# Fitting a nanobody to a bacterial thioesterase domain

The target, a bacterial thioesterase domain-containing protein: MSIIELLGLKTTLISAEKTIVSVSVSDKLMQPYGIVHGGVNALLAETAASLGAKATLPPEYIPVGVDIQTHHLKAVSAGHLIATAEPINIGHSIQVWSVTIHEQTANIVTSFSTVTIKCQKNNK

The starting nanobody: QLQLVESGGGLVQAGGSMRLSCAASRNIENYIMGWHRQAPGKQRELVAKIVFETTYYADSVKGRFTISRDNTKNTVYLQMNSLKVEDTAVYYCAAASLFSAYSYWGQGTQVTVSS

The predicted pose of the binder on its target:
Amino acid sequence: MSIIELLGLKTTLISAEKTIVSVSVSDKLMQPYGIVHGGVNALLAETAASLGAKATLPPEYIPVGVDIQTHHLKAVSAGHLIATAEPINIGHSIQVWSVTIHEQTANIVTSFSTVTIKCQKNNK
Amino acid sequence: QLQLVESGGGLVQAGGSMRLSCAASRNIENYIMGWHRQAPGKQRELVAKIVFETTYYADSVKGRFTISRDNTKNTVYLQMNSLKVEDTAVYYCAAASLFSAYSYWGQGTQVTVSS
């Protein structure tokens, strides 16, 4: 079972211009003191960027994360996190994506990331 | 393994229409499905792709070709209208898994557009 399945990540849009991944806040995402683990922001961001990158690539190429910088802007204890990935630069071998995460109910930005993706041919 | 079998190719007059089908051996819901083509002496190029409800088209075919899929039949279609001689190529169906590194190609179907 993948981490995507374990944590209940849902993908509602995949495209080269915009990719949206969401997750409902649940106990699986929590730190012991009842707020979402900051690493969830990075997980959502990398997932959204990777799916967006995949959408730009030939079938035999896979996106591989190289770097991620994540800013944790507001604590989240309930609701629904929406990660929206948009391209900054789509190169032949390196892509850079920005990912903004907001909480749906309050409609406020809770995290921002930049993600660097290497595009490489699948050896399988 | 996912197996892809194209059908529907053949000879057509310029200005005509043709519909290609790609039958998959299992469910295609979690795949990026696409059509690629290779003309003689040219590199294989993307024609169209679809993931969920989002579609993409090469600039050379926008407005003339439509990709669609029927997940209940595990089938992807390429409706080709207003065909030009330049559309002559072998057309390949491709599938790329959203959630794994695997990708698959069909054997191809020839499309020939006569003037």
């Amino acid at each position: 079972m993948s981490i995507i399945e374990l944590l209940g990540l849902k993908t509602t849009l995949i495209s080269a211009e915009k990719t949206i991944v969401s997750v409902s806040v649940s106990d699986k995402l929590m730190q012991p003191y009842g707020i979402v683990h900051g690493g969830v922001n990075a997980l959502l961001a990398e997932t959204a960027a990777s799916l967006g990158a995949k959408a730009t690539l030939p079938p035999e190429y896979i996106p591989v994360g190289v770097d991620i910088q994540t800013h944790h802007l507001k604590a989240v204890s309930a609701g629904h996190l929406i990660a929206t990935a948009e391209p900054i630069n789509i190169g032949h071998s390196i892509q850079v994506w920005s990912v903004t995460i907001h909480e749906q109910t309050a409609n406020i930005v809770t995290s921002f990331s930049t993600v660097t993706i290497k595009c490489q041919k699948n050896n399988k | 393994q996912l197996q892809l079998v194209e059908s529907g190719g053949g000879l057509v007059q310029a200005g005509g229409s043709m519909r290609l089908s790609c039958a998959a051996s299992r469910n295609i819901e979690n795949y990026i499905m696409g059509w690629h083509r290779q003309a003689p002496g040219k590199q294989r190029e993307l024609v169209a792709k679809i993931v969920f409800e989002t579609t993409y088209y090469a600039d050379s075919v926008k407005g003339r070709f439509t990709i669609s899929r029927d997940n209940t039949k595990n089938t992807v279609y390429l409706q080709m209208n207003s065909l030009k001689v330049e559309d002559t190529a072998v057309y390949y169906c491709a599938a790329a898994s959203l959630f794994s590194a695997y990708s698959y190609w069909g054997q191809g179907t020839q499309v020939t557009v006569s003037s």

The site combines three parts of the target: a strand from T11 to S15, a helix carrying L51, K54 and A55, and loops around P59 and N122. The binder's CDR2 loop lies against the strand, CDR1 touches the helix, and CDR3 reaches all three parts. Numbering is sequential along each chain and follows no antibody scheme.

Every structure here, and every verdict on binding, is computed rather than measured. Each round modifies the current lead, the best design so far, and is compared with it. Replacements are always in the binder.

## CDR3 and K49, along the target's loops and helix

Round 1. Binder A96 rests on target P59, while S97 only grazes target K54. What happens with A to W at position 96 and S to W at position 97?

Prediction: The variant is predicted to bind worse, so the starting design stays. No reliable pose emerges. Two adjacent tryptophans may be too bulky here, though their effects cannot be separated.

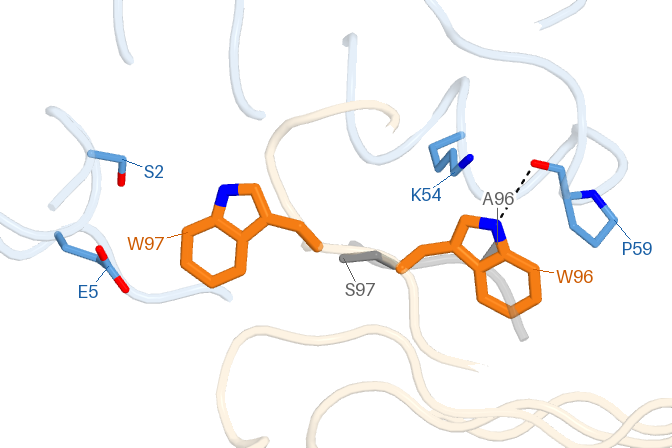
A to W at position 96 and S to W at position 97, with old side chains gray, new ones orange, and target S2, E5, K54 and P59 blue. Here and below, any dashes link polar atoms that lie close in one sampled model; only those that persist from model to model count as bonds in the text.

Round 2. Binder S97 and Y102 make only glancing contact, with target K54 and N122 respectively. How do S to M at position 97 and Y to W at position 102 fare?

Prediction: Predicted binding is reduced, and the new contacts are uncertain. Both side chains grow, which suggests that a light contact need not mean there is room to spare.

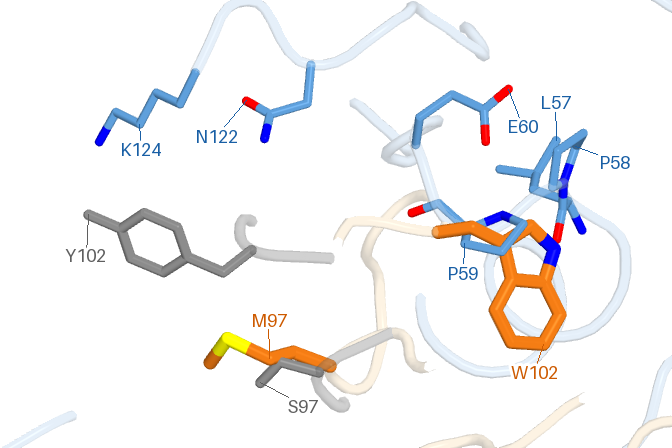
S to M at position 97 and Y to W at position 102, overlaid on the earlier pose near target P59, N122 and K124.

Round 3. Binder K49 hydrogen-bonds to the backbone of target A55. Binder S103 lies against target P59 and bonds to its backbone. What follows from K to G at position 49 with S to R at position 103?

Prediction: The pair is predicted to be deleterious. The binder cannot be placed with confidence. Glycine has no side chain to reach the helix, and arginine may crowd the proline; either could be responsible.

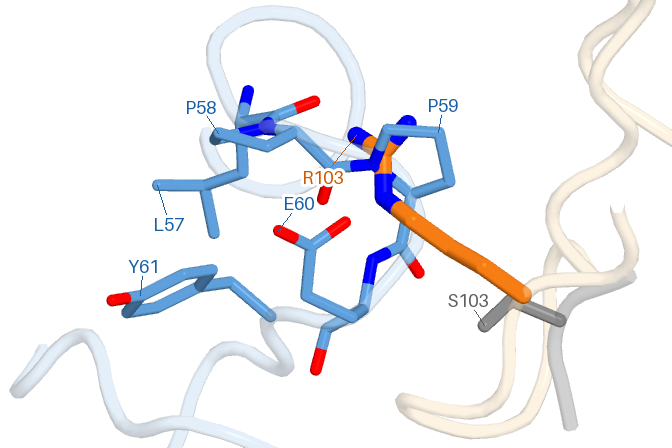
S to R at position 103, overlaid on the earlier pose beside target L57 through Y61.

Round 4. Binder A96 touches target P59, and the backbone of binder A101 hydrogen-bonds to target N122. What about A to D at position 96 and A to P at position 101?

Prediction: This design is predicted to bind worse, with no dependable geometry to inspect. Aspartate may put a charge against a nonpolar ring. Proline restricts the backbone and lacks an amide hydrogen, so it might disturb the bond to target N122.

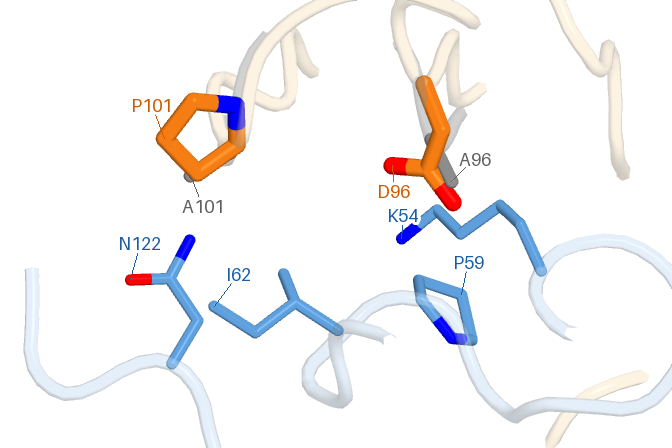
A to D at position 96 and A to P at position 101, with target K54, P59, I62 and N122.

Round 5. Consider binder K49 alone, with its bond to the backbone of target A55. What does K to Y at position 49 do?

Prediction: Predicted binding is reduced. The pose is unresolved, but a single replacement ties the loss to this position. Lysine's flexible chain probably delivers its amine to a backbone carbonyl near the helix end, which a rigid ring may struggle to reach.

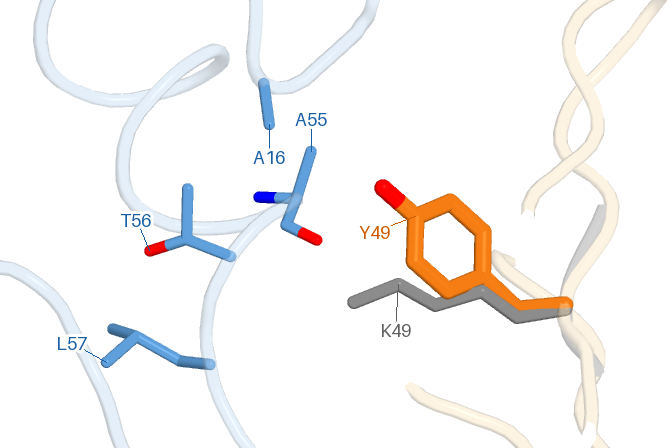
K to Y at position 49, overlaid on the earlier pose near target A16, A55, T56 and L57.

Round 6. Binder F99 contacts target I4 and L51, while K49 bonds to target A55. What if F to M at position 99 accompanies K to Y at position 49?

Prediction: The combination is predicted to be deleterious, and the starting design remains the current lead. No trustworthy contacts emerge. Since the tyrosine is unfavorable alone, we learn little about the methionine.

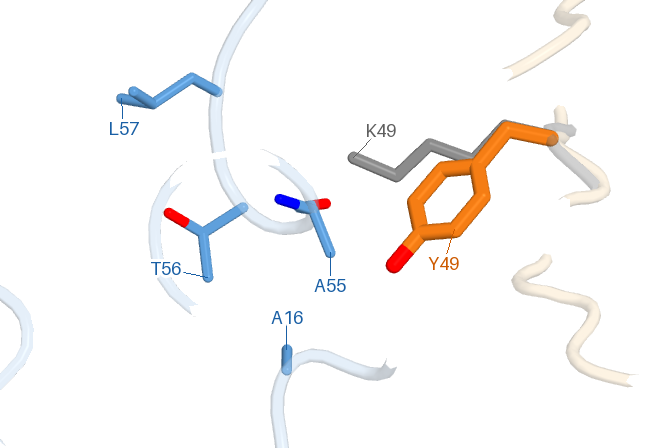
K to Y at position 49 in this variant, superimposed on the earlier pose beside target A55 through L57.

## CDR2 on the strand, CDR3 beside the proline

Round 7. Binder F52 lies against target T11 and I14. How does the strand receive F to L at position 52?

Prediction: The variant is predicted to bind better and becomes the current lead. L52 touches target T11, T12, L13 and I14, suggesting that leucine's particular length and branching follow the strand better than a flat ring does. Elsewhere, binder A101 gains packing against target N122. Hydrogen bonds from binder Y56 to target E17 and from binder S103 to target P59 disappear, so a design can improve while losing such bonds.

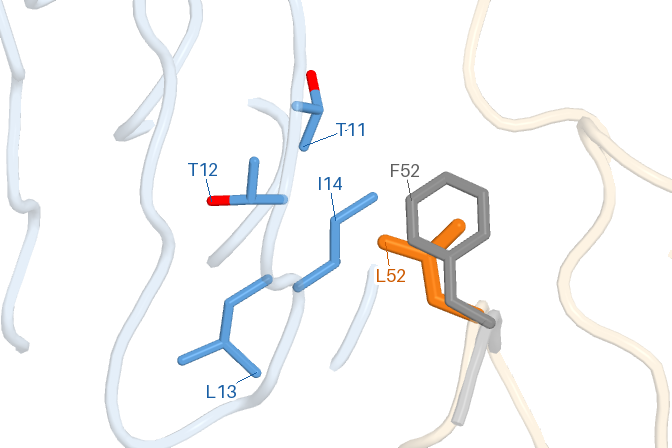
F to L at position 52, with target T11, T12, L13 and I14.

Round 8. Binder L52 now spans target T11 through I14, and S103 still meets target P59. What comes of L to Y at position 52 with S to I at position 103?

Prediction: Predicted binding is greatly reduced, and no convincing pose is found. Tyrosine may undo leucine's fit by restoring a ring, although the isoleucine could also contribute.

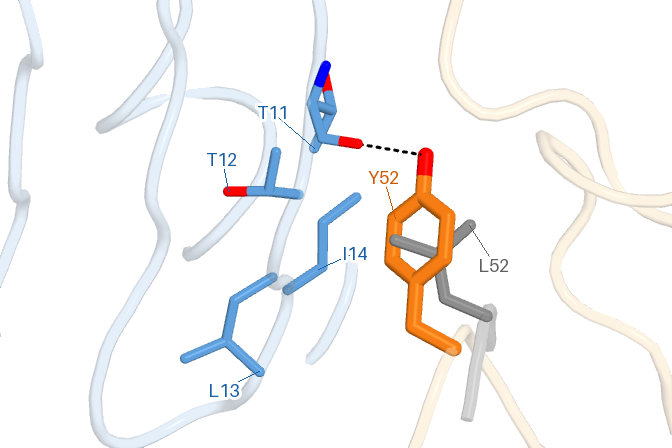
L to Y at position 52, beside target T11 through I14.

Round 9. Start from the same contacts, binder L52 on the target strand and S103 on target P59. How about L to V at position 52 and S to D at position 103?

Prediction: This pair is predicted to bind far worse. Its placement is uncertain. Valine may be too short to cover the strand, and aspartate may be repelled by target E60.

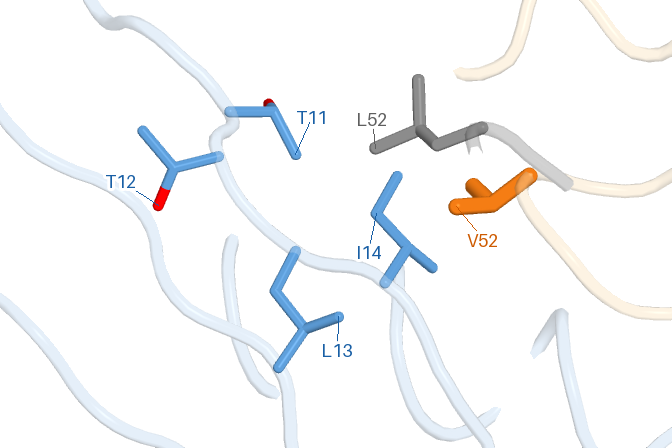
L to V at position 52, beside target T11 through I14.

Round 10. With binder L52 along target T11 through I14 and A96 against target P59, what do you expect from L to A at position 52 and A to E at position 96?

Prediction: The replacements are predicted to be strongly deleterious, so L52 and A96 stay. Without a reliable structure, we can only infer that one removes useful packing or that the other forces a long, charged group into a small space.

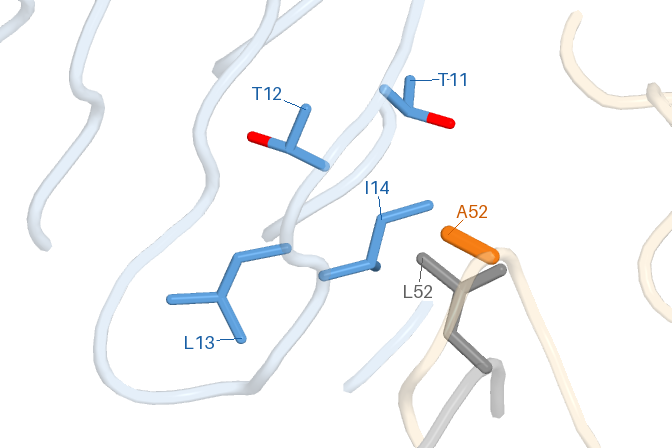
L to A at position 52, beside target T11 through I14.

Round 11. In the current lead, binder Y56 has no consistent partner on the target, while S103 touches target P59. What is the effect of Y to K at position 56 and S to L at position 103?

Prediction: Predicted binding is improved, and both replacements carry forward. K56 also lacks a steady partner, but L103 reaches target P59 and E60. Binder T54 gains a hydrogen bond to the backbone of target I14, while binder A101 loses its packing on target N122. Leucine's wider reach may help, but neither replacement can take sole credit.

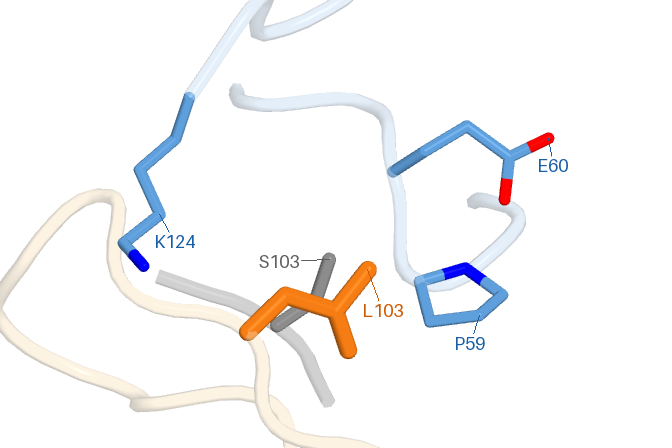
S to L at position 103, with target P59, E60 and K124.

Round 12. Binder V51 sits on target I14, and L52 covers target T11 through I14. What happens with V to M at position 51 and L to I at position 52?

Prediction: The design is predicted to bind much worse and has no well-defined pose. Both positions remain hydrophobic, so shape probably matters, whether through methionine's extra length or isoleucine's branch next to the backbone.

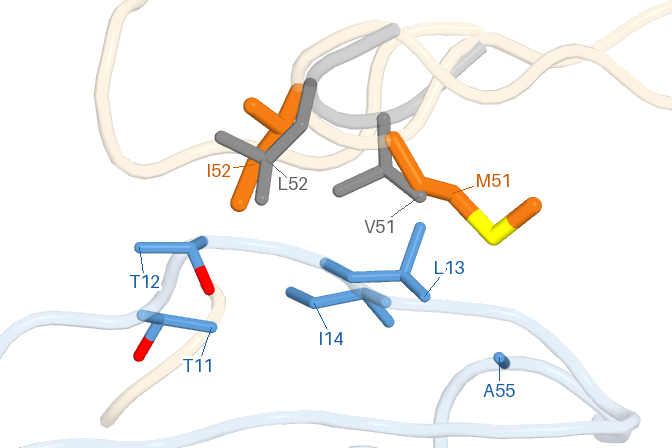
V to M at position 51 and L to I at position 52, with target T11 through I14 and A55.

## CDR1 and CDR3, from the helix to the target's tail

Round 13. Binder I32 leans on target K54, and Y102 now lies against target K124. How do I to L at position 32 and Y to F at position 102 compare?

Prediction: Predicted binding is reduced, and neither is kept. L32 only brushes target K54 and A55, and F102 holds no stable contact. Both contacts loosen, so the shifted branch, the missing hydroxyl or both may explain the loss.

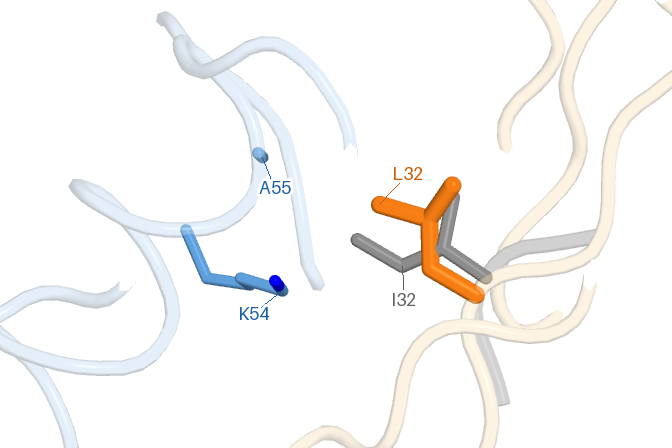
I to L at position 32, with target K54 and A55.

Round 14. Binder A96 still rests on target P59. What does A to H at position 96 do by itself?

Prediction: It is predicted to be strongly deleterious. The complex cannot be modelled confidently, but this time position 96 is isolated. Together with the tryptophan, aspartate and glutamate variants, this suggests room for little more than a methyl group.

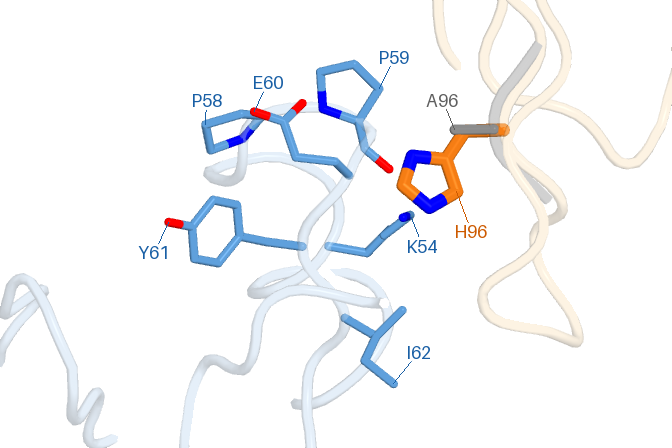
A to H at position 96, overlaid on the earlier pose near target K54 and P58 through I62.

Round 15. Binder Y102 contacts target K124, and L103 contacts target P59 and E60. Where do Y to D at position 102 and L to S at position 103 take us?

Prediction: The pair is predicted to be beneficial and gives the new current lead. D102 lightly touches target N122 and K124, and S103 meets only target P59. Binder A101 regains its packing on target N122, while binder T54 loses its bond to target I14 and its contact with target S15. These contacts do not readily explain the gain. Attraction between aspartate and target K124 is plausible, but the aspartate is not introduced alone.

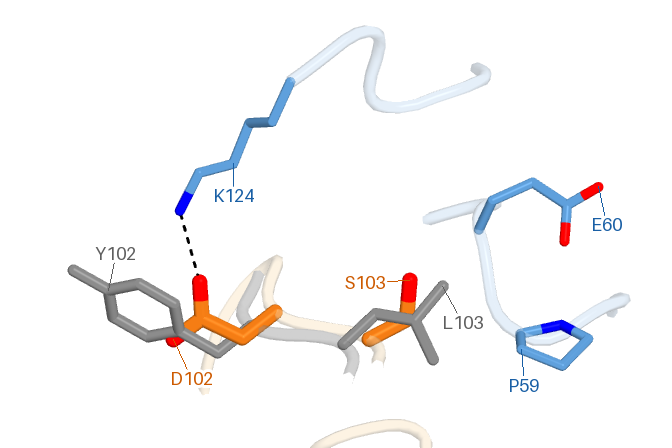
Y to D at position 102 and L to S at position 103, with target P59, E60 and K124.

Round 16. Binder D102 just skims target N122 and K124. What would you expect of D to W at position 102?

Prediction: Predicted binding is sharply reduced, so D102 stays. No credible pose results. Tryptophan also appears here in round 2; its large ring may not fit, and this time a potentially useful charge is lost too.

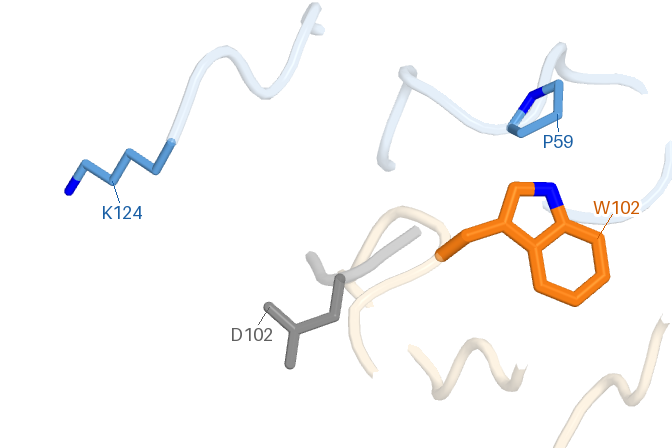
D to W at position 102, with target P59 and K124.

Round 17. Binder A96 meets target P59, and L98 nestles against target I14 and L51. What follows from A to W at position 96 and L to W at position 98?

Prediction: The variant is predicted to bind far worse, and the current lead stands. Its contacts cannot be assigned. Crowding at position 96 could suffice to explain this, leaving the effect of W98 unknown.

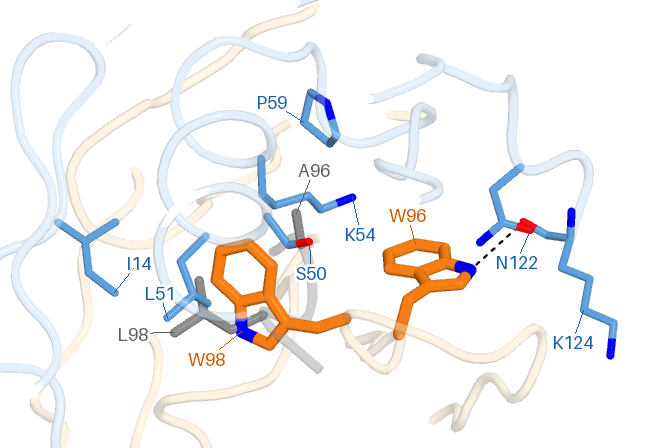
A to W at position 96 and L to W at position 98, with target residues including I14, L51, K54 and P59.

## The interface as a whole

The best design is the lead from round 15: QLQLVESGGGLVQAGGSMRLSCAASRNIENYIMGWHRQAPGKQRELVAKIVLETTKYADSVKGRFTISRDNTKNTVYLQMNSLKVEDTAVYYCAAASLFSADSYWGQGTQVTVSS

It carries F to L at position 52, Y to K at position 56 and Y to D at position 102, with position 103 back at serine. It is predicted to bind far better than the start, and its modelled interface is moderately confident.

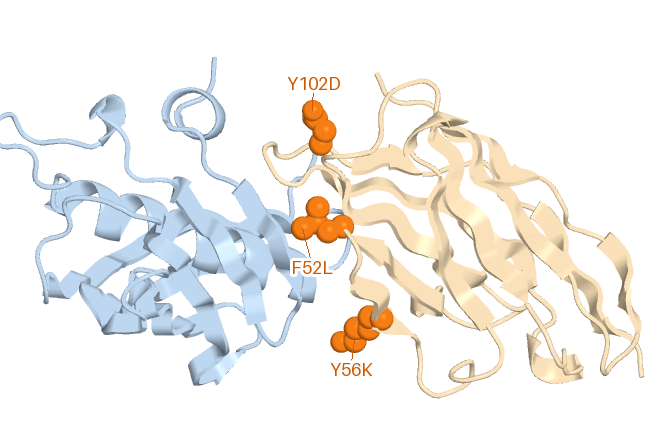
The whole final complex, with the target pale blue, the binder pale orange, and side chains that differ from the start as orange spheres.

So what does this target want from a binder? Along its strand and helix, the predictions favor closely fitted hydrophobic side chains. Leucine at binder position 52 has the clearest support, covering target T11 through I14. Binder V51 and L98 share target I14, L98 and F99 meet target L51, and I32 rests on target K54, although these positions are varied only in pairs. Lysine is favored at binder position 49, where it bonds to the backbone of target A55.

Around target P59, the predictions favor a small alanine at binder position 96, alongside S103 and the framework residues H36 and W105. Leucine at position 103 also appears in a lead. At the target's tail, binder A101 packs against target I62 and N122 and bonds to the latter through its backbone, and aspartate is favored over tryptophan at position 102. Binder K56 has no demonstrated role of its own.

The predictions argue against larger or charged residues at position 96, tyrosine at position 49 and added tryptophans in CDR3. Even conservative replacements at positions 32, 51 and 52 call for caution, since the modelled fit seems to depend on side-chain shape as well as hydrophobicity.